The binder covered a face of β-strands and bordering loops on the CBM3 domain of endoglucanase F from Acetivibrio thermocellus, a surface where aromatic side chains lie beside threonines and other polar residues. The binder was a nanobody (VHH). Structures and shifts in binding, up or down, came from computation and were never checked by experiment.

Target sequence: TPGEEFYVEAAVNAAGPGFVNIKASIINKSGWPARGSDKLSAKYFVDISEAVAKGITLDQITVQSTTNGGAKVSQLLPWDPDNHIYYVNIDFTGINIFPGGINEYKRDVYFTITAPYGEGNWDNTNDFSFQGLEQGFTSKKTEYIPLYDGNVRVWGKVPD

Starting nanobody: QVQLVESGGGLVQPGGSLRLSCVASGFSSGSMRILAMGWFRQAPGKEREGLSLINARGNGATSYSDSVKGRFTISRDNAKNTVYLQMNSLKPEDTAVYYCVAYVKTTNRINEYWGQGTQVTVSS

Folding the sequences together gives this model.
């Protein structure tokens, strides 16, 4: 049916003490009408409360993305810093994502969030965007990684 | 300086098999530790894609992309700091440069290291 036009799929590729590697796929399957966009972006939300409790500061948490599909991938940006909610911005501005062609309707991005090495220094289970994700490269559709077309949220949810 | 060196690439017929190896070396401190290793590939004119990762510690959890699941198997020899990719049932679309990646704790940071790549060509 028309209506499942823009969405995100994701997976946890690897995780360990102080790191997580995420695959996210930005998907445009619009068809009534087919619509391109060169302003798509997504937000991956994290809760760093456990890192803060361990005395880890924001500047000790880094984001790396070597395989980025053409995206600009940010460091952690504040969403609700009083409650320790931050996000990685995955920005495809300038990259046209169009629902034609076999391999043109989506973009994959891989990124790694790291904190100082140690048990409990990073906790994925309290992260808004980690909900429902499974380990493996097999991505699944998720509402917990919202997708924006410019400033307009076209898919997903944000944390409360 | 940490270095990753891939080997085992080459020319193979469709349906064939290859085994890739990646050896990590150059650990300048006893506190440096590999946390995970894996494989990505890049075909001509396409974006680089992840294939498989394996955790170096804990339960040794593995991850596979749908494009290779059931055909490729990642494994690791902890004593040799080596990761392997067994590639079976190879198809022409598997033609690519295959890169090894490692996530390594260095001083108080985790860094991502990449090899130079090894060419795999699947052609009759």
């Amino acid at each position: 049916t028309p209506g499942e036009e823009f969405y995100v799929e994701a997976a946890v590729n690897a995780a360990g003490p102080g790191f997580v590697n995420i695959k996210a796929s930005i998907i445009n399957k619009s068809g009534w009408p087919a619509r391109g966009s060169d302003k798509l972006s997504a937000k991956y939300f994290v809760d760093i409360s456990e890192a803060v409790a361990k005395g880890i500061t924001l500047d000790q948490i880094t984001v790396q993305s070597t395989t980025n599909g053409g995206a600009k991938v940010s460091q952690l940006l504040p969403w609700d810093p009083d409650n320790h909610i931050y996000y990685v911005n995955i920005d495809f501005t300038g990259i046209n994502i169009f629902p034609g062609g076999i391999n043109e309707y989506k973009r994959d991005v891989y990124f790694t969030i790291t904190a100082p090495y140690g048990e409990g220094n990073w906790d994925n289970t309290n992260d808004f965007s980690f909900q429902g994700l499974e380990q493996g490269f097999t991505s699944k559709k998720t509402e917990y990684i919202p997708l924006y077309d410019g400033n307009v949220r076209v898919w997903g949810k944000v944390p409360d | 300086q940490v270095q990753l060196v891939e080997s085992g690439g080459g020319l193979v017929q469709p349906g064939g098999s290859l085994r890739l190896s990646c050896v990590a070396s150059g650990f300048s401190s006893g506190s440096m530790r590999i946390l995970a290793m894996g494989w990505f590939r890049q075909a001509p004119g396409k974006e680089r894609e992840g294939l498989s990762l394996i955790n170096a510690r804990g339960n040794g959890a593995t991850s596979y992309s749908d494009s290779v699941k059931g055909r490729f198997t990642i494994s690791r020899d902890n004593a040799k700091n080596t990761v392997y990719l067994q590639m079976n049932s190879l198809k022409p679309e598997d033609t690519a440069v295959y890169y090894c990646v490692a996530y390594v704790k260095t001083t108080n940071r985790i860094n991502e290291y990449w090899g130079q790549g090894t060419q795999v060509t699947v052609s009759s």

Numbering runs sequentially along each chain and follows no antibody scheme. Each candidate was built from, and compared with, the baseline, meaning the best design so far.

## Candidate 1: N108G

Asn108, in the binder's CDR3, only grazed target Pro116. With N108G, predicted binding was unchanged, and the mutation was not kept. Glycine brushed target Pro116 and Tyr117, suggesting that the asparagine side chain had contributed little.

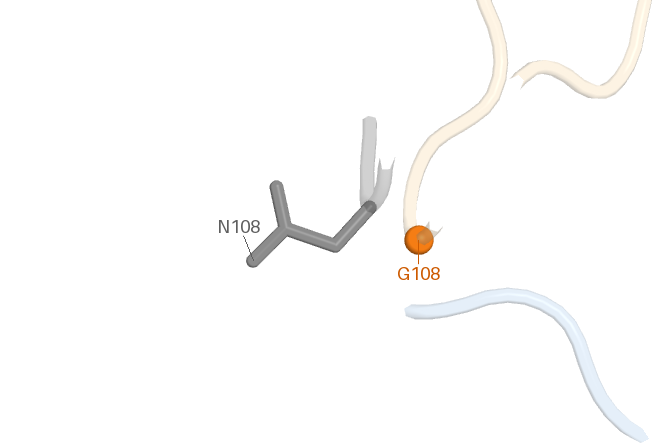
N108G is shown with the old side chain gray and the new orange; target residues, blue in other close-ups, are too distant to appear. In every panel, a dashed line is a polar contact in that particular model; the text follows the consensus of the predictions, so the two can differ.

## Candidate 2: E112I

E112I replaced a CDR3 glutamate that hydrogen-bonded to target Thr66. This candidate was expected to be a much weaker binder and was dropped. It could not be placed reliably on the target, but isoleucine's inability to accept that hydrogen bond may have contributed.

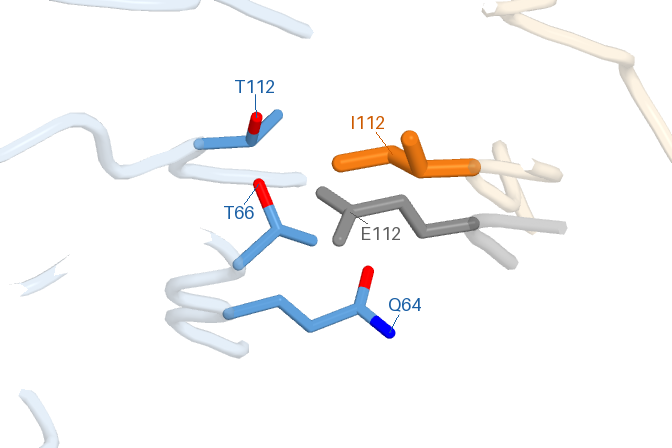
E112I is shown with target Gln64, Thr66 and Thr112.

## Candidate 3: A61H and N111S

A61H in CDR2 and N111S in CDR3 changed residues that lightly touched target Gln135 and Gln64, respectively. The pair was predicted to impair binding and was discarded. No dependable model of the complex emerged, leaving both the cause and the responsible mutation unclear.

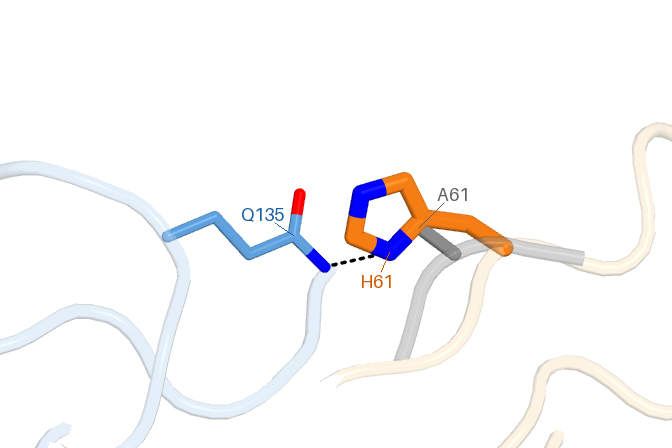
A61H is shown beside target Gln135.

## Candidate 4: I110V

I110V shortened a CDR3 side chain that rested against target Gly18, Phe19 and Thr114. Predicted binding improved, and this became the baseline.

Valine kept the Phe19 contact. Nearby, binder Asn108 gained a backbone-to-backbone hydrogen bond with target Tyr117, and binder Arg109 bonded to the target backbone at Gln60 and Thr114, although framework Ser63 lost its hydrogen bonds. The smaller side chain may have let CDR3 settle more snugly.

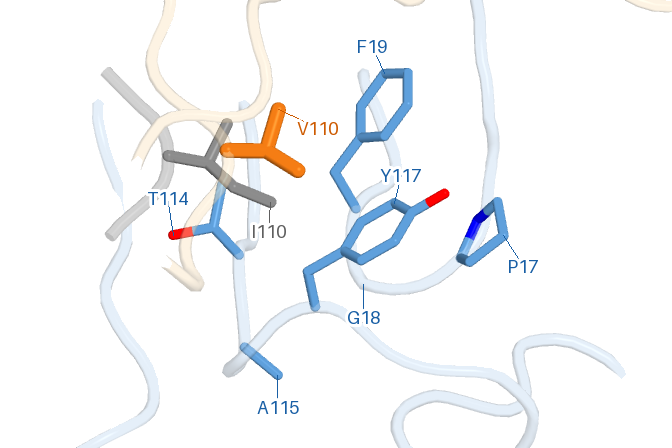
I110V is shown among target residues including Gly18, Phe19 and Thr114.

## Candidate 5: K105R and R109L

In CDR3, Lys105 lay against target Tyr117, while Arg109 hydrogen-bonded to target Gln60, Thr62 and Thr114. Together, K105R and R109L reduced predicted binding, so neither was kept.

Arg105 added bonds to the target backbone at Pro17, Gly18 and Ala115, but Leu109 scarcely reached Thr62 and Thr114, and binder Asn108 lost its backbone bond. Losing the Arg109 network probably outweighed the gains, though the mutations were not separated.

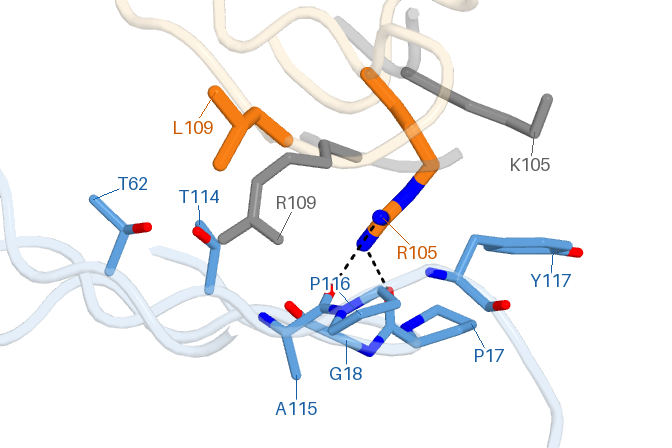
R109L and K105R are shown with target residues including Pro17, Thr62, Thr114 and Tyr117.

## Candidate 6: R33I, Y103F and K105A

R33I changed a CDR1 arginine with no lasting target contact. In CDR3, Y103F changed a tyrosine that touched target Phe19 and hydrogen-bonded to Asn21, and K105A trimmed the lysine on target Tyr117. The result was expected to be a stronger binder and became the baseline.

Ile33 and Ala105 both met Tyr117, while Phe103 sat against target Phe19, Asn21 and Thr112. Nonpolar packing around the target's rings plausibly helped, despite the loss of the backbone bonds made by binder Asn108 and Arg109. This candidate alone could not apportion the credit.

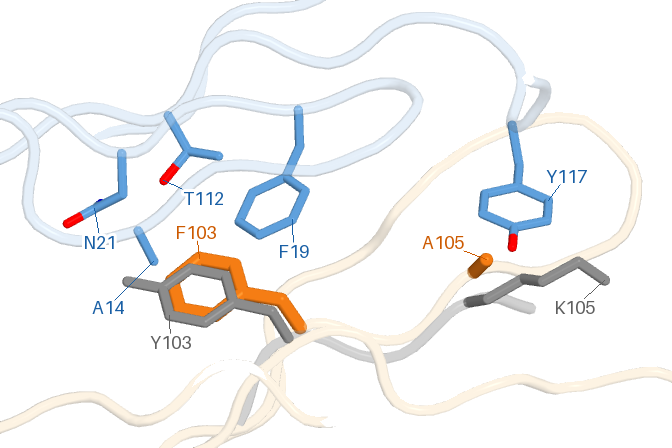
Y103F and K105A are shown with target Ala14, Phe19, Asn21, Thr112 and Tyr117.

## Candidate 7: F103Y

F103Y restored the hydroxyl to the ring lying against target Phe19, Asn21 and Thr112. Predicted binding stayed about level, and the baseline stood. Tyrosine kept only the Phe19 contact, while binder Asn108 and Arg109 regained bonds to the target backbone. Either ring appeared acceptable here.

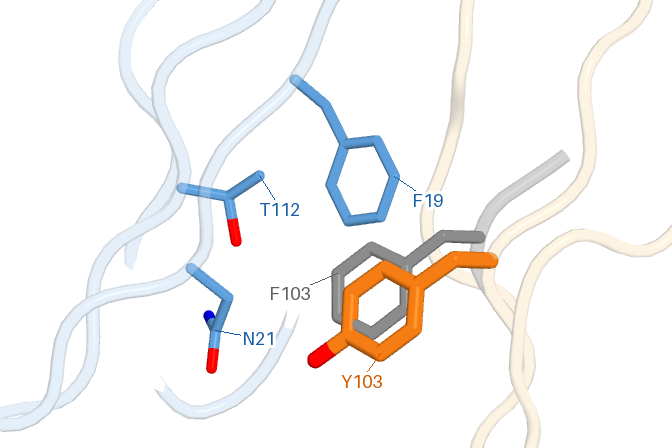
F103Y is shown with target Phe19, Asn21 and Thr112.

## Candidate 8: I33R and F103Y

The same F103Y reversion was paired with I33R, which replaced the isoleucine on target Tyr117. The combination was predicted to impair binding and was set aside.

Arg33 still reached Tyr117, but binder Ala105 no longer did, and Tyr103 packed only against target Thr112. Because F103Y alone had been neutral, the comparison suggested that isoleucine served better at position 33 in this background.

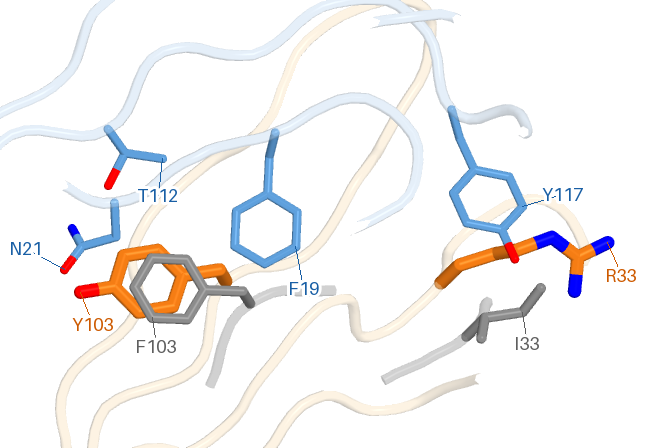
F103Y and I33R are shown with target Phe19, Asn21, Thr112 and Tyr117.

## Candidate 9: A61N

A61N enlarged the CDR2 alanine that skimmed target Gln135. Predicted binding was essentially unchanged, so alanine stayed. Asparagine hardly engaged Gln135 either, consistent with a peripheral position.

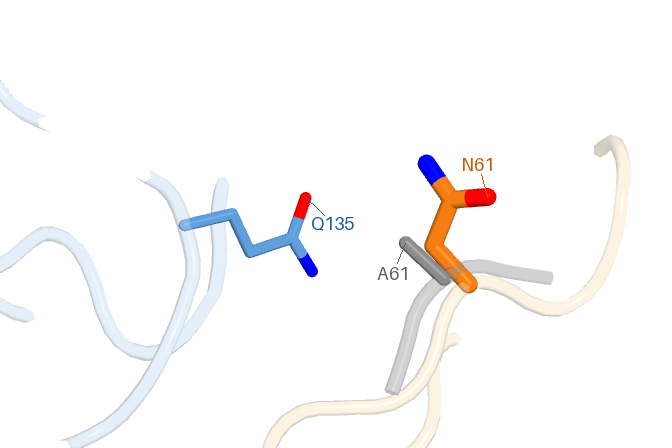
A61N is shown beside target Gln135.

## Candidate 10: R57F and A61S

R57F and A61S altered CDR2 residues in marginal contact with target Tyr117 and Gln135, respectively. The candidate was expected to bind about as well as the baseline and was not adopted.

Phe57 lay on target Gly16, Pro17 and Phe19, and Ser61 hydrogen-bonded to Gln135. Packing lost by binder Phe103 and Ala105 may have offset these additions.

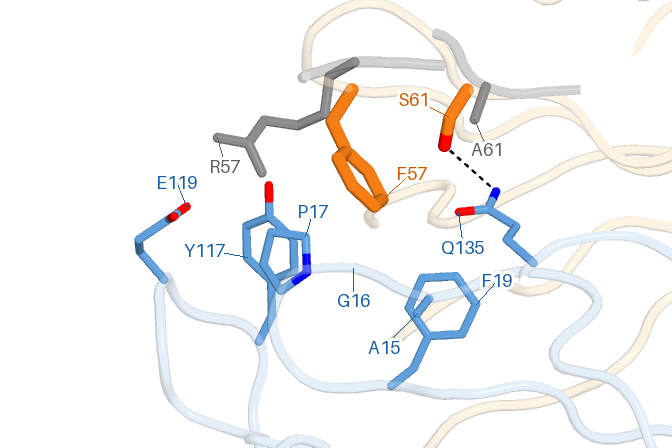
R57F and A61S are shown with target residues including Gly16, Pro17, Phe19 and Gln135.

## Candidate 11: A36F and V104A

A36F enlarged a CDR1 alanine that just reached target Ala14, and V104A shrank a CDR3 valine with no persistent target contact. Predicted binding improved greatly, and both mutations entered the baseline.

Phe36 packed against target Ala14 and Phe19, and binder Asn108 and Arg109 recovered their bonds to the target backbone. The new ring probably filled unused space. Ala104 still made no steady contact, but an indirect effect on loop shape could not be excluded.

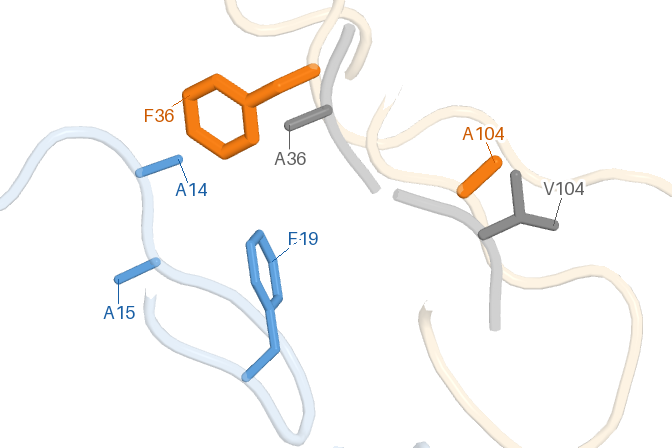
A36F and V104A are shown with target Ala14, Ala15 and Phe19.

## Candidate 12: R109N and E112Y

R109N and E112Y replaced CDR3 residues that hydrogen-bonded to the target: arginine to Gln60, Thr62 and Thr114, and glutamate to Thr66 and Thr112. Predicted binding fell sharply, and the pair was rejected.

The binding geometry was too uncertain to assign new contacts. Asparagine lacks arginine's reach, and tyrosine is bulkier than glutamate and uncharged, so either could have disrupted this polar patch.

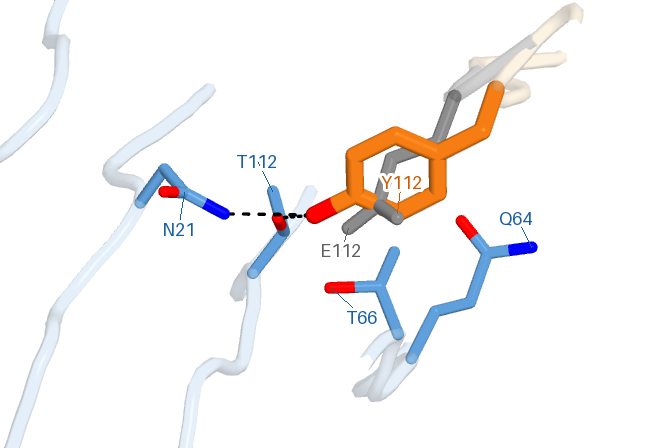
E112Y is shown with target Asn21, Gln64, Thr66 and Thr112.

## Candidate 13: I33R and F103Y

I33R and F103Y were applied to the newer baseline, where Ile33 touched target Tyr117 and Phe103 touched target Phe19 and Asn21. Predicted binding was unchanged, and the baseline was retained.

Both replacements preserved that packing, and Tyr103 added a hydrogen bond to Asn21, while binder Arg109 and Glu112 lost some of theirs. The contrast with candidate 8 suggested that A36F and V104A had made these positions more tolerant.

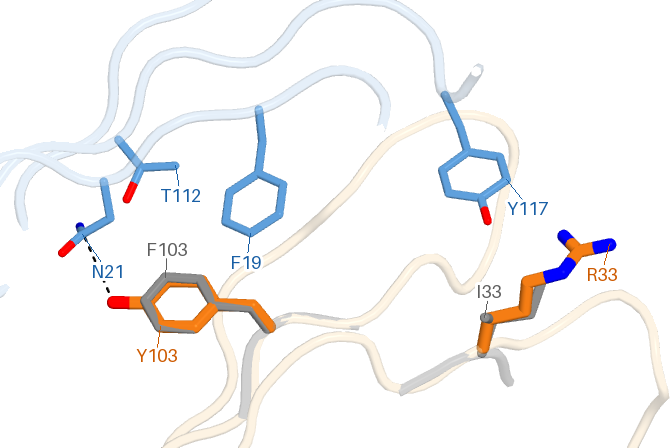
F103Y and I33R appear alongside target Phe19, Asn21, Thr112 and Tyr117.

## Candidate 14: I33L, L53N and R57W

I33L changed the residue on target Tyr117. In CDR2, L53N replaced a leucine against target Asn13 and Phe137, and R57W replaced an arginine salt-bridged to target Glu119. This candidate was expected to be a weaker binder and went no further.

Leu33 only grazed Tyr117, Asn53 hydrogen-bonded to Asn13 while still touching Phe137, and Trp57 lay on target Pro17. Looser Tyr117 packing, the missing salt bridge or bonds lost by binder Arg109 and Glu112 could each have contributed.

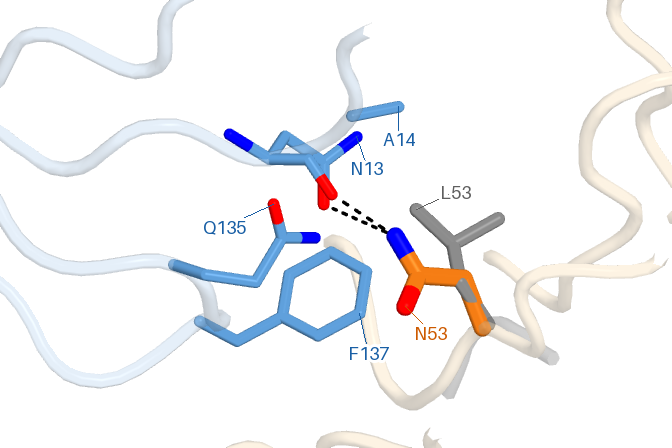
L53N is shown with target Asn13, Ala14, Gln135 and Phe137.

## Candidate 15: R57N and E112H

R57N removed the arginine paired with target Glu119, and E112H removed the glutamate bonded to target Thr66 and Thr112. The mutations were predicted to impair binding severely and were not kept.

Asn57 hydrogen-bonded to target Tyr117, and binder Ile33 and Phe103 lost packing. His112 still bonded to both threonines, so glutamate's charge or shape may have mattered beyond hydrogen bonding, although the lost salt bridge confounded that reading.

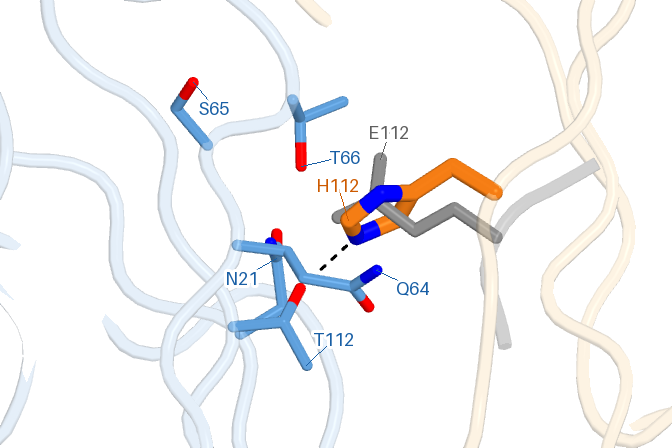
E112H is shown with target residues including Gln64, Thr66 and Thr112.

## What the predictions favored

Candidate 11 was the best design overall and was expected to be a far stronger binder than the start. It carried R33I, A36F, Y103F, V104A, K105A and I110V, and its interface was modelled with confidence.

Final nanobody: QVQLVESGGGLVQPGGSLRLSCVASGFSSGSMIILFMGWFRQAPGKEREGLSLINARGNGATSYSDSVKGRFTISRDNAKNTVYLQMNSLKPEDTAVYYCVAFAATTNRVNEYWGQGTQVTVSS

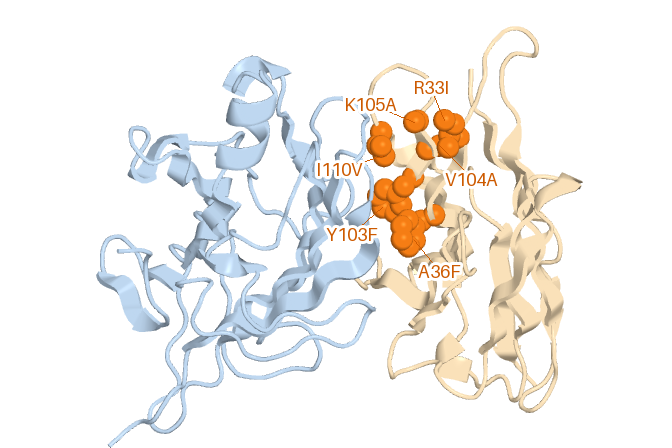
The final complex is shown with the target pale blue, the binder pale orange and side chains that differ from the start as orange spheres.

The predictions favored nonpolar cover for target Phe19 and Tyr117. On the binder, that meant valine at 110, either phenylalanine or tyrosine at 103, and Phe36, tested only together with Ala104. Leu35, Ile33 and Ala105 completed the patch, with isoleucine's advantage depending on background. Framework Phe40, Glu47 and Asp66 contacted target Tyr110, Arg107 and Thr138, respectively, but were never varied.

For the target's threonine-rich patch, the predictions favored long, charged partners: binder Arg109 and Glu112. Replacing Glu112 was the clearest thing to avoid, since every candidate that did so had much lower predicted binding. Replacing Arg109 or Leu53 also looked risky, though both were changed only in combinations. Extra contacts from binder positions 57 and 61 brought no predicted gain.